User: A histidine in a loop of 8-oxo-dGTP diphosphatase marks the site for this nanobody. How do the two meet?

Target: MNDTVVQAAGCVLWRRSPVSGDLEICVVHRPKYDDWSHPKGKLKRGEDALAGALREVAEETGYAAEPGGELPTVHYAAGGRPKRVRYWAAEAVSGHFTPNSEVDRILWLSPAAARSRLTQPRDRDLVDALGRPSDRRERQV

Starting nanobody: QLQLVESGGGLVQAGGSMRLSCAASRNISKVWTGWHRQAPGKQRELVAKIALIYAIYADSVKGRFTISRDNTKNTVYLQMNSLKVEDTAVYYCAADVSLNDKYYWGQGTQVTVSS

Co-folded model of the target and the binder:
């Protein structure tokens, strides 16, 4: 096992708009990088990845989130080190945003607008994974 | 409408313990619910809040205060240990239903810590 891989976790954080009821995705701006991304961060030693993802959402966005399904894991290099980021879909259920040291702005955007705003193609792909219809019918009982 | 009713305040000596309760009129398990405090002449500040399984504490109370919730009673508790005179304040229960842009407050309960 390669112990030099950076382990991180995050969420595609979504809600139903309180005004329109439409699906919206929270994107965060990081002033250090001047970029837009999903909320995520490095796992603490021994931390369960889902627990870490939800902690990072709360720390960066102020929202408590109820997790849904796991999304595709993302692999890339950062600062010369391989990085593995696990993601979950998660519904914001309470909270409000206050600017902090990591994140100075957030936006709640439609999936199409979020896709356009996100800086990295890998983050845009995660929106596509969330937006797939889960329109599978149950068997007739 | 959400209603919040605090109880459990009073007078306690420094180093002592006290438990506050906040009864909610409906289910709050998914809603940030917790405690803010306001000392005379100061701004109201967050003490602790809980939603789902997550708890957040102000730095000044970490290790001394514990927030918990009983979902069967729609009640949030604040266990306050190792109390200091600086903890003297009116303690308000609050719920942040920001997805509807509403923040609900209780009436407050006085906590007085004497030296």
């Amino acid at each position: 096992m390669n112990d030099t891989v950076v382990q991180a976790a995050g969420c595609v954080l979504w809600r139903r708009s309180p005004v329109s009821g439409d699906l919206e995705i929270c994107v965060v701006h990081r002033p250090k990088y001047d970029d837009w991304s999903h909320p995520k961060g490095k796992l603490k030693r021994g931390e369960d990845a889902l627990a870490g993802a939800l902690r990072e959402v709360a720390e960066e966005t102020g929202y408590a989130a109820e997790p849904g399904g796991e999304l595709p894991t993302v692999h890339y290099a950062a600062g010369g080190r391989p990085k593995r980021v696990r993601y979950w879909a998660a519904e914001a259920v309470s909270g409000h945003f206050t600017p902090n040291s990591e994140v100075d702005r957030i936006l709640w955007l439609s999936p199409a607008a979020a896709r356009s705003r996100l800086t990295q193609p890998r983050d845009r792909d995660l929106v596509d994974a969330l937006g797939r219809p889960s329109d599978r019918r149950e068997r007739q009982v | 409408q959400l209603q919040l009713v605090e109880s459990g305040g009073g007078l306690v000596q420094a180093g002592g313990s006290m438990r506050l309760s906040c009864a909610a009129s409906r289910n709050i398990s998914k809603v940030w619910t917790g405690w803010h405090r306001q000392a005379p002449g100061k701004q109201r500040e967050l003490v602790a809040k809980i939603a789902l399984i997550y708890a957040i504490y102000a730095d000044s109370v970490k290790g001394r205060f514990t927030i918990s919730r009983d979902n069967t009673k729609n009640t949030v508790y604040l266990q306050m240990n190792s109390l200091k005179v600086e903890d003297t304040a009116v303690y308000y229960c609050a719920a942040d239903v920001s997805l509807n842009d509403k923040y609900y407050w209780g009436q407050g309960t006085q906590v007085t810590v004497s030296s």

Reply: Every structure and binding effect here is computed, not measured. Numbering runs sequentially along each chain, without an antibody scheme. The binder's CDR3 loop lies against that histidine, target His96, and its neighbours. CDR1 reaches target residues from Gly62 to Glu66, plus Val93 and Ser94, while CDR2 touches Leu54 on a target helix. Each variant is compared with the baseline, the best design so far.

User: What does swapping the binder's tryptophan 32 to threonine do in CDR1?

Reply: Predicted affinity falls sharply. Trp32 hydrogen-bonds to the backbone of target Gly62, rests against Ala64 and Ser94, and bonds to Ser94 through its own backbone. The threonine variant has no reliable placement, plausibly because a small side chain cannot span that surface.

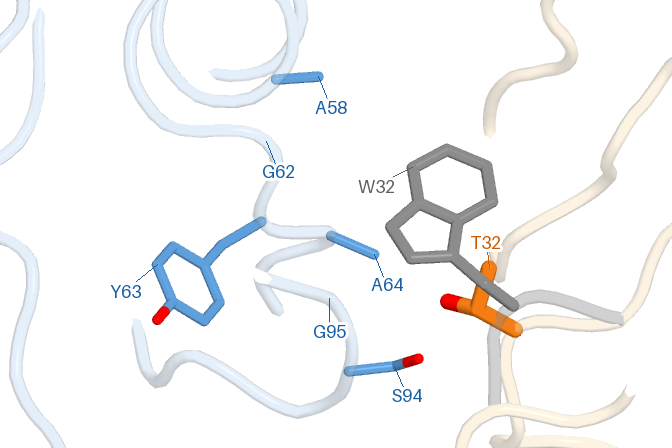
Tryptophan 32 to threonine, with the old side chain gray, the new one orange, and target residues including Gly62, Ala64 and Ser94 blue. In every panel, a dashed line is a polar contact in that particular model; the text counts only contacts that most of the models share.

User: And aspartate 96 to isoleucine with serine 98 to leucine, in CDR3?

Reply: The predicted effect is negative. Binder Asp96 hydrogen-bonds to target His96, touches Gly95 and makes a backbone bond to Ser94, while binder Ser98 only grazes Gly95. With two hydrophobic replacements the binding mode becomes uncertain, and neither can be blamed alone.

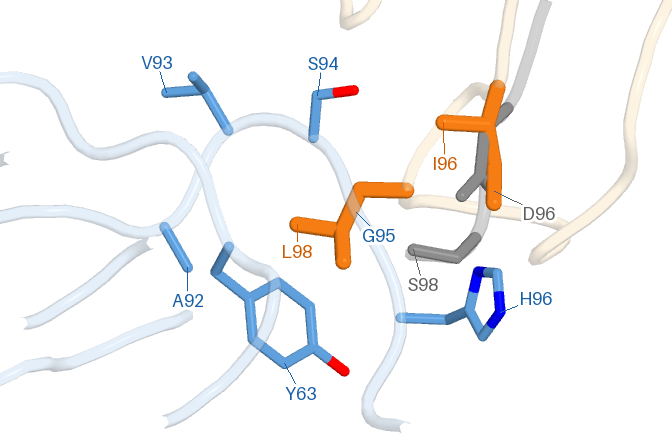
Aspartate 96 to isoleucine and serine 98 to leucine, beside target Ser94, Gly95 and His96.

User: What about aspartate 96 to tyrosine with serine 98 to threonine?

Reply: Predicted affinity falls, and no clear arrangement replaces the old contacts with target Ser94 through His96. Tyrosine may be too bulky here, though threonine could contribute.

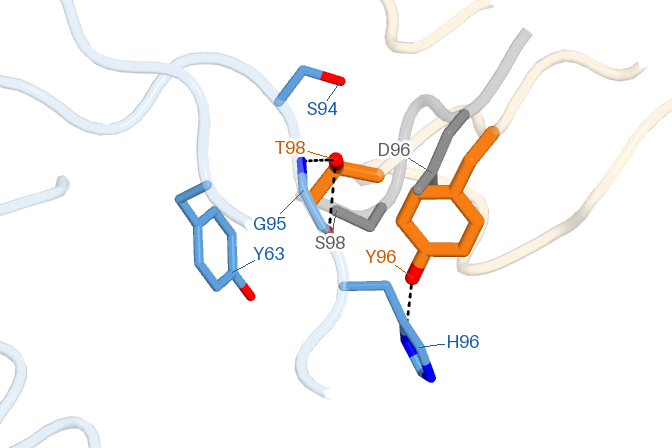
Aspartate 96 to tyrosine and serine 98 to threonine, near target Tyr63, Gly95 and His96.

User: In CDR2, tyrosine 54 to phenylalanine?

Reply: This has a negative predicted effect. Binder Tyr54 leans on target Leu54, whereas the phenylalanine variant cannot be placed with confidence. Only a hydroxyl is removed, and that packing contact does not explain the loss.

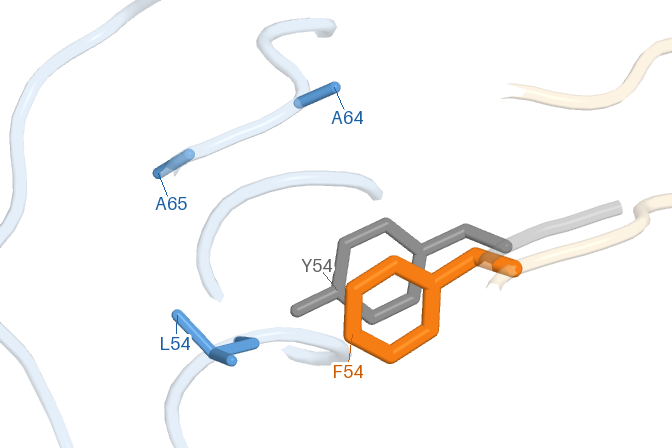
Tyrosine 54 to phenylalanine, with target Leu54, Ala64 and Ala65.

User: How does leucine 99 to aspartate fare in CDR3?

Reply: Predicted affinity falls. Binder Leu99 nestles against target Arg15, Tyr63 and Ala92, and aspartate leaves the fit unresolved. Despite the nearby arginine, this patch seems to favor leucine's shape and nonpolar surface over a charge.

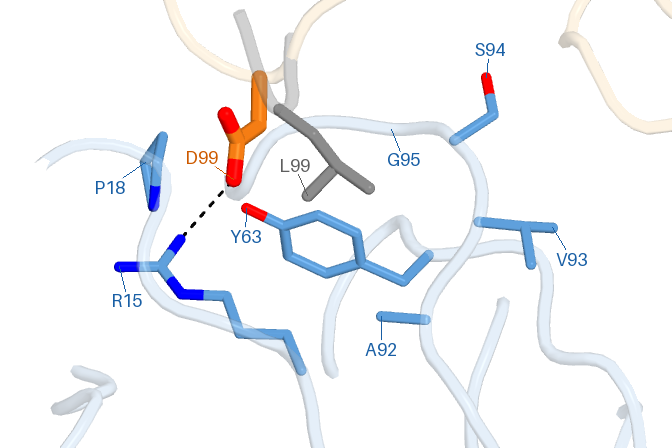
Leucine 99 to aspartate, among target Arg15, Tyr63 and Ala92.

User: And leucine 99 to phenylalanine?

Reply: The predicted effect is negative too, with no dependable model of the complex. Phenylalanine is still hydrophobic, so its larger, flat ring probably fits poorly among target Arg15, Tyr63 and Ala92.

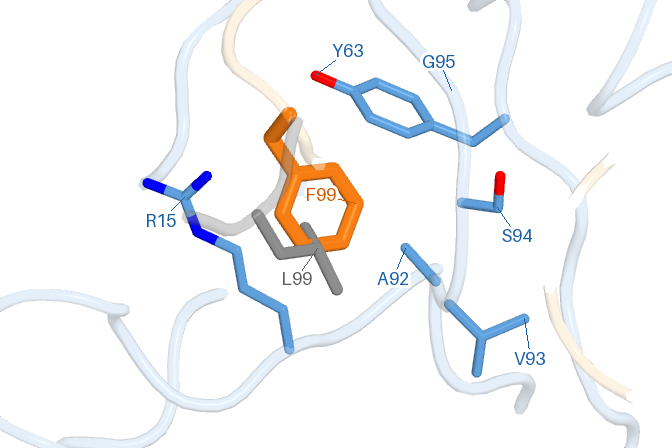
Leucine 99 to phenylalanine, among target Arg15, Tyr63 and Ala92.

User: Suppose tryptophan 32 to leucine accompanies leucine 99 to phenylalanine.

Reply: Predicted affinity falls, and the new contacts are uncertain. Leucine lacks the ring nitrogen that can bond to target Gly62, but the phenylalanine swap is unfavorable by itself, so leucine's share is unclear.

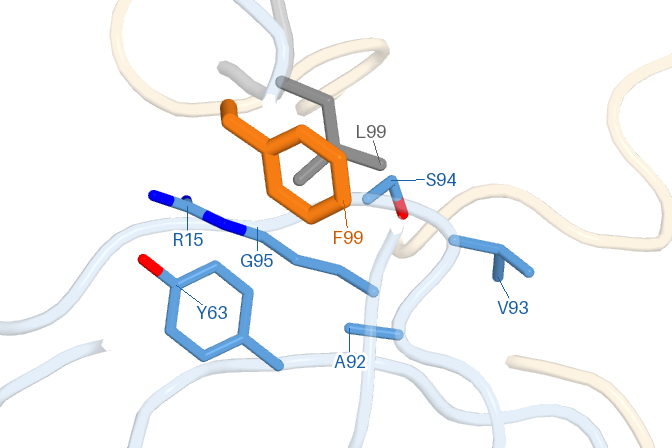
The leucine 99 to phenylalanine swap, near target Arg15, Tyr63 and Val93.

User: What happens with lysine 30 to isoleucine in CDR1?

Reply: The swap has a negative predicted effect. Binder Lys30 forms a salt bridge with target Glu66 and touches Val93. Isoleucine yields no settled placement, likely because the charge pair is gone.

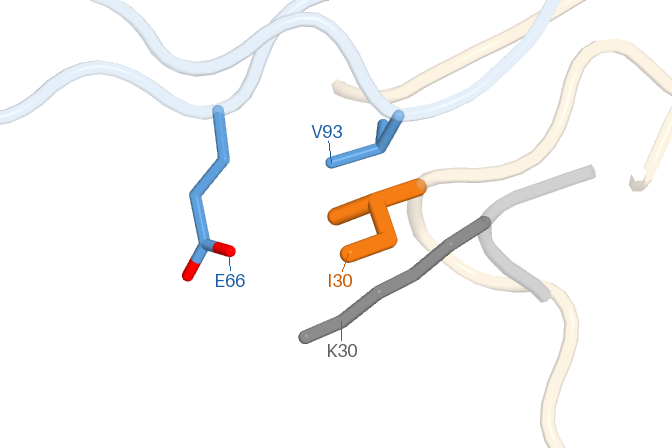
Lysine 30 to isoleucine, beside target Glu66 and Val93.

User: Tryptophan 32 to serine, together with serine 98 to leucine?

Reply: Predicted affinity falls steeply, leaving no trustworthy binding mode. Losing the indole against target Gly62, Ala64 and Ser94 would echo the threonine result, although the leucine replacing a light touch on Gly95 may also matter.

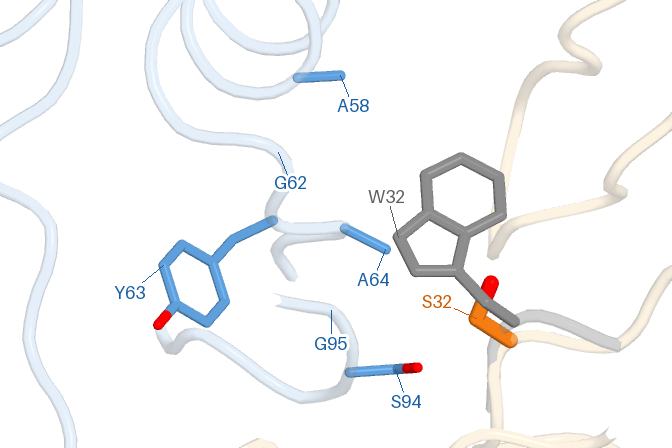
The tryptophan 32 to serine swap, overlaid near target Gly62, Ala64 and Ser94.

User: What does serine 98 to glycine do?

Reply: Predicted affinity rises, and this variant becomes the baseline. Where serine only brushes target Gly95, glycine forms a backbone-to-backbone hydrogen bond with it. Binder Trp32 also gains contact with target Ala58. Glycine's flexibility may help the loop settle in this particular design.

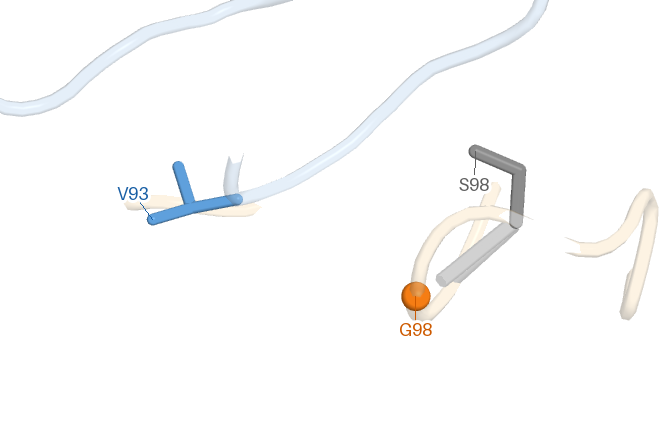
Serine 98 to glycine, overlaid near target Val93.

User: And aspartate 96 to asparagine?

Reply: The predicted effect is positive, so Asn96 joins Gly98 in the baseline. It keeps the backbone bond to target Ser94 and the packing against Gly95, but trades the His96 hydrogen bond for one to Gly95's backbone. Binder Asn100 gains a backbone bond to Gly95 as well. An amide can donate a hydrogen bond where a carboxylate cannot, which may suit this exposed main chain.

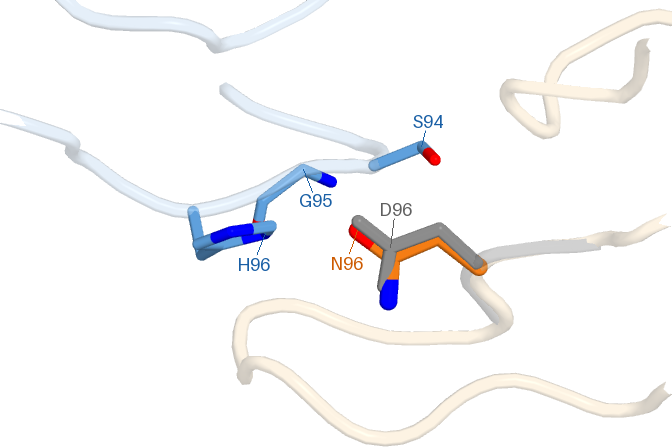
Aspartate 96 to asparagine, with target Ser94, Gly95 and His96.

User: How does leucine 99 to phenylalanine behave on this baseline?

Reply: Its predicted effect is strongly negative. Binder Leu99 now contacts target Val93 and Ser94 besides Arg15, Tyr63 and Ala92. Phenylalanine again gives no convincing fit, suggesting too little room for the ring.

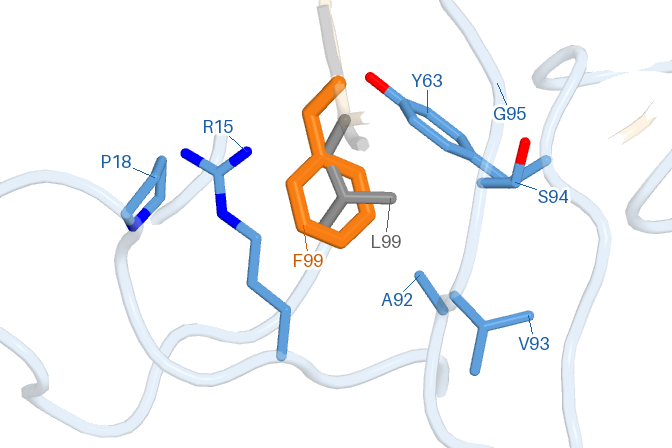
Leucine 99 to phenylalanine, with target Arg15, Tyr63, Val93 and Ser94.

User: Further along CDR3, tyrosine 103 to threonine?

Reply: Predicted affinity falls a long way. Binder Tyr103 lies against target His96, while threonine makes no lasting target contact. It is probably too short to reach the histidine ring.

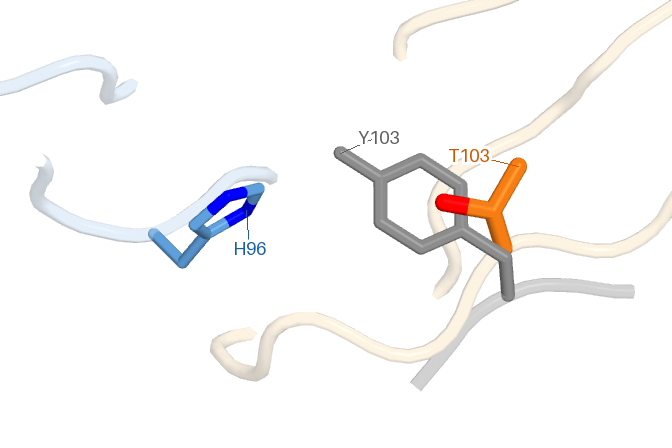
Tyrosine 103 to threonine, beside target His96.

User: What about leucine 52 to tryptophan in CDR2, with aspartate 101 to threonine in CDR3?

Reply: Together they have a large negative predicted effect. Binder Leu52 sits against target Ala64 and Ala65, and binder Asp101 against target His96. The variant's position is uncertain. Crowding by tryptophan or disturbance at the histidine could each be responsible.

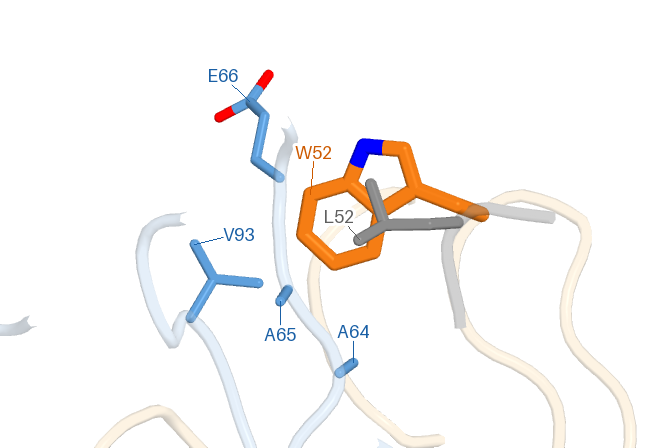
The leucine 52 to tryptophan swap, overlaid near target Ala64, Ala65 and Glu66.

User: Asparagine 96 to proline?

Reply: Predicted affinity falls sharply, and no well-defined complex emerges. Binder Asn96 hydrogen-bonds to target Ser94 and Gly95. Proline has neither a backbone NH nor a polar side chain, so it likely breaks that network.

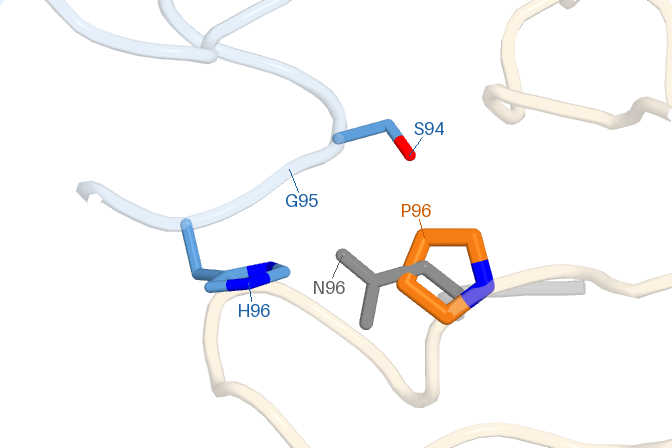
Asparagine 96 to proline, with target Ser94, Gly95 and His96.

User: And valine 31 to proline in CDR1?

Reply: The predicted effect is strongly negative. Either residue only skims target Ser94, but with proline, binder Trp32 loses its packing there and binder Asn96 loses its backbone bond to it. Proline's rigid backbone may displace these other contacts.

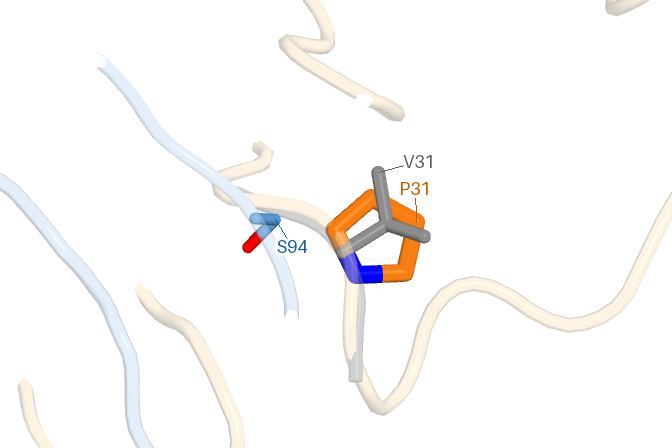
Valine 31 to proline, beside target Ser94.

User: What comes of tyrosine 54 to isoleucine with isoleucine 56 to methionine, in CDR2?

Reply: Predicted affinity rises greatly, and both swaps enter the baseline. Ile54 keeps tyrosine's current contacts with target Leu54 and Arg55. Met56 reaches target Ala58 and Glu59, whereas Ile56 has no consistent partner. Elsewhere, binder Val31 settles against target Ser94, and binder Asn96 loses its packing on Gly95. Methionine's long, flexible chain plausibly helps by covering more of the helix, but neither swap is tested alone.

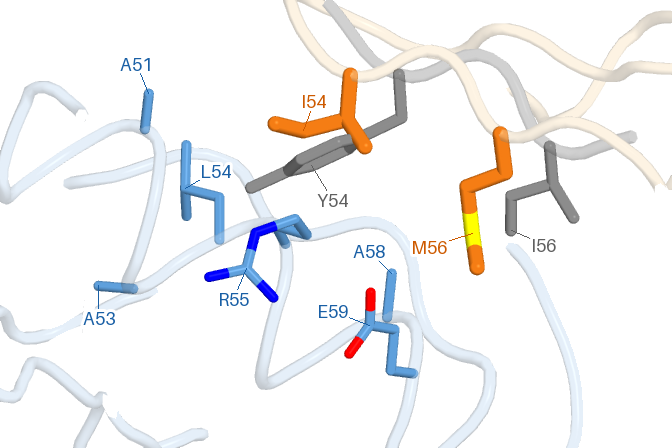
Tyrosine 54 to isoleucine and isoleucine 56 to methionine, with target Leu54, Arg55, Ala58 and Glu59.

User: What if we swap glycine 98 to serine?

Reply: The predicted effect is about neutral, and the baseline keeps glycine. Serine now makes the same backbone bond with target Gly95. Binder Asn96 gains a hydrogen bond to target Ser94, while binder Leu52 loses its contact with target Ala65 and binder Asn100 its backbone bond to target His96. Glycine's earlier advantage therefore seems to depend on the surrounding sequence.

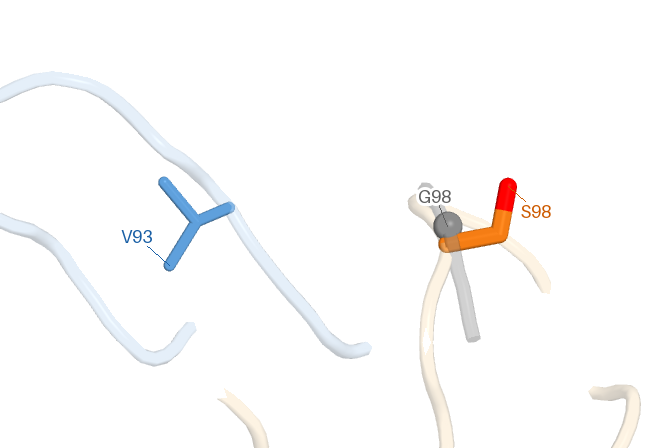
Glycine 98 to serine, near target Val93.

User: Which design comes out best overall?

Reply: The one carrying Ile54, Met56, Asn96 and Gly98, whose predicted affinity is far above the start's.

Its sequence: QLQLVESGGGLVQAGGSMRLSCAASRNISKVWTGWHRQAPGKQRELVAKIALIIAMYADSVKGRFTISRDNTKNTVYLQMNSLKVEDTAVYYCAANVGLNDKYYWGQGTQVTVSS

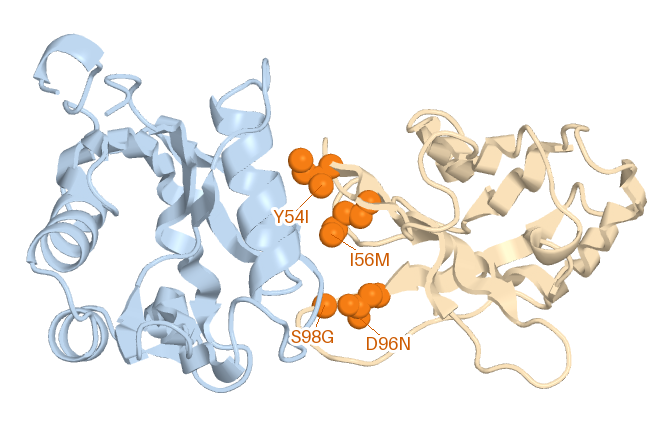
The whole final complex, with the target pale blue, the binder pale orange and side chains that differ from the start as orange spheres.

User: So what does this target want from a binder?

Reply: In CDR1, the predictions favor tryptophan at 32, bridging target Gly62 and Ser94, and a positive lysine at 30 facing target Glu66. In CDR2, they favor Ile54 and Met56 as a hydrophobic pair along the target helix, with binder Leu52 and Ile53 packing nearby.

In CDR3, they favor a small amide at 96 and backbone hydrogen bonds along target Ser94 to His96. Binder position 99 suits leucine, 103 suits an aromatic ring against the histidine, and 98 accepts glycine or serine in the final setting.

They disfavor shrinking the binder's Trp32 or Tyr103, removing the charge at 30, phenylalanine at 54, aspartate or phenylalanine at 99, and proline at 31 or 96.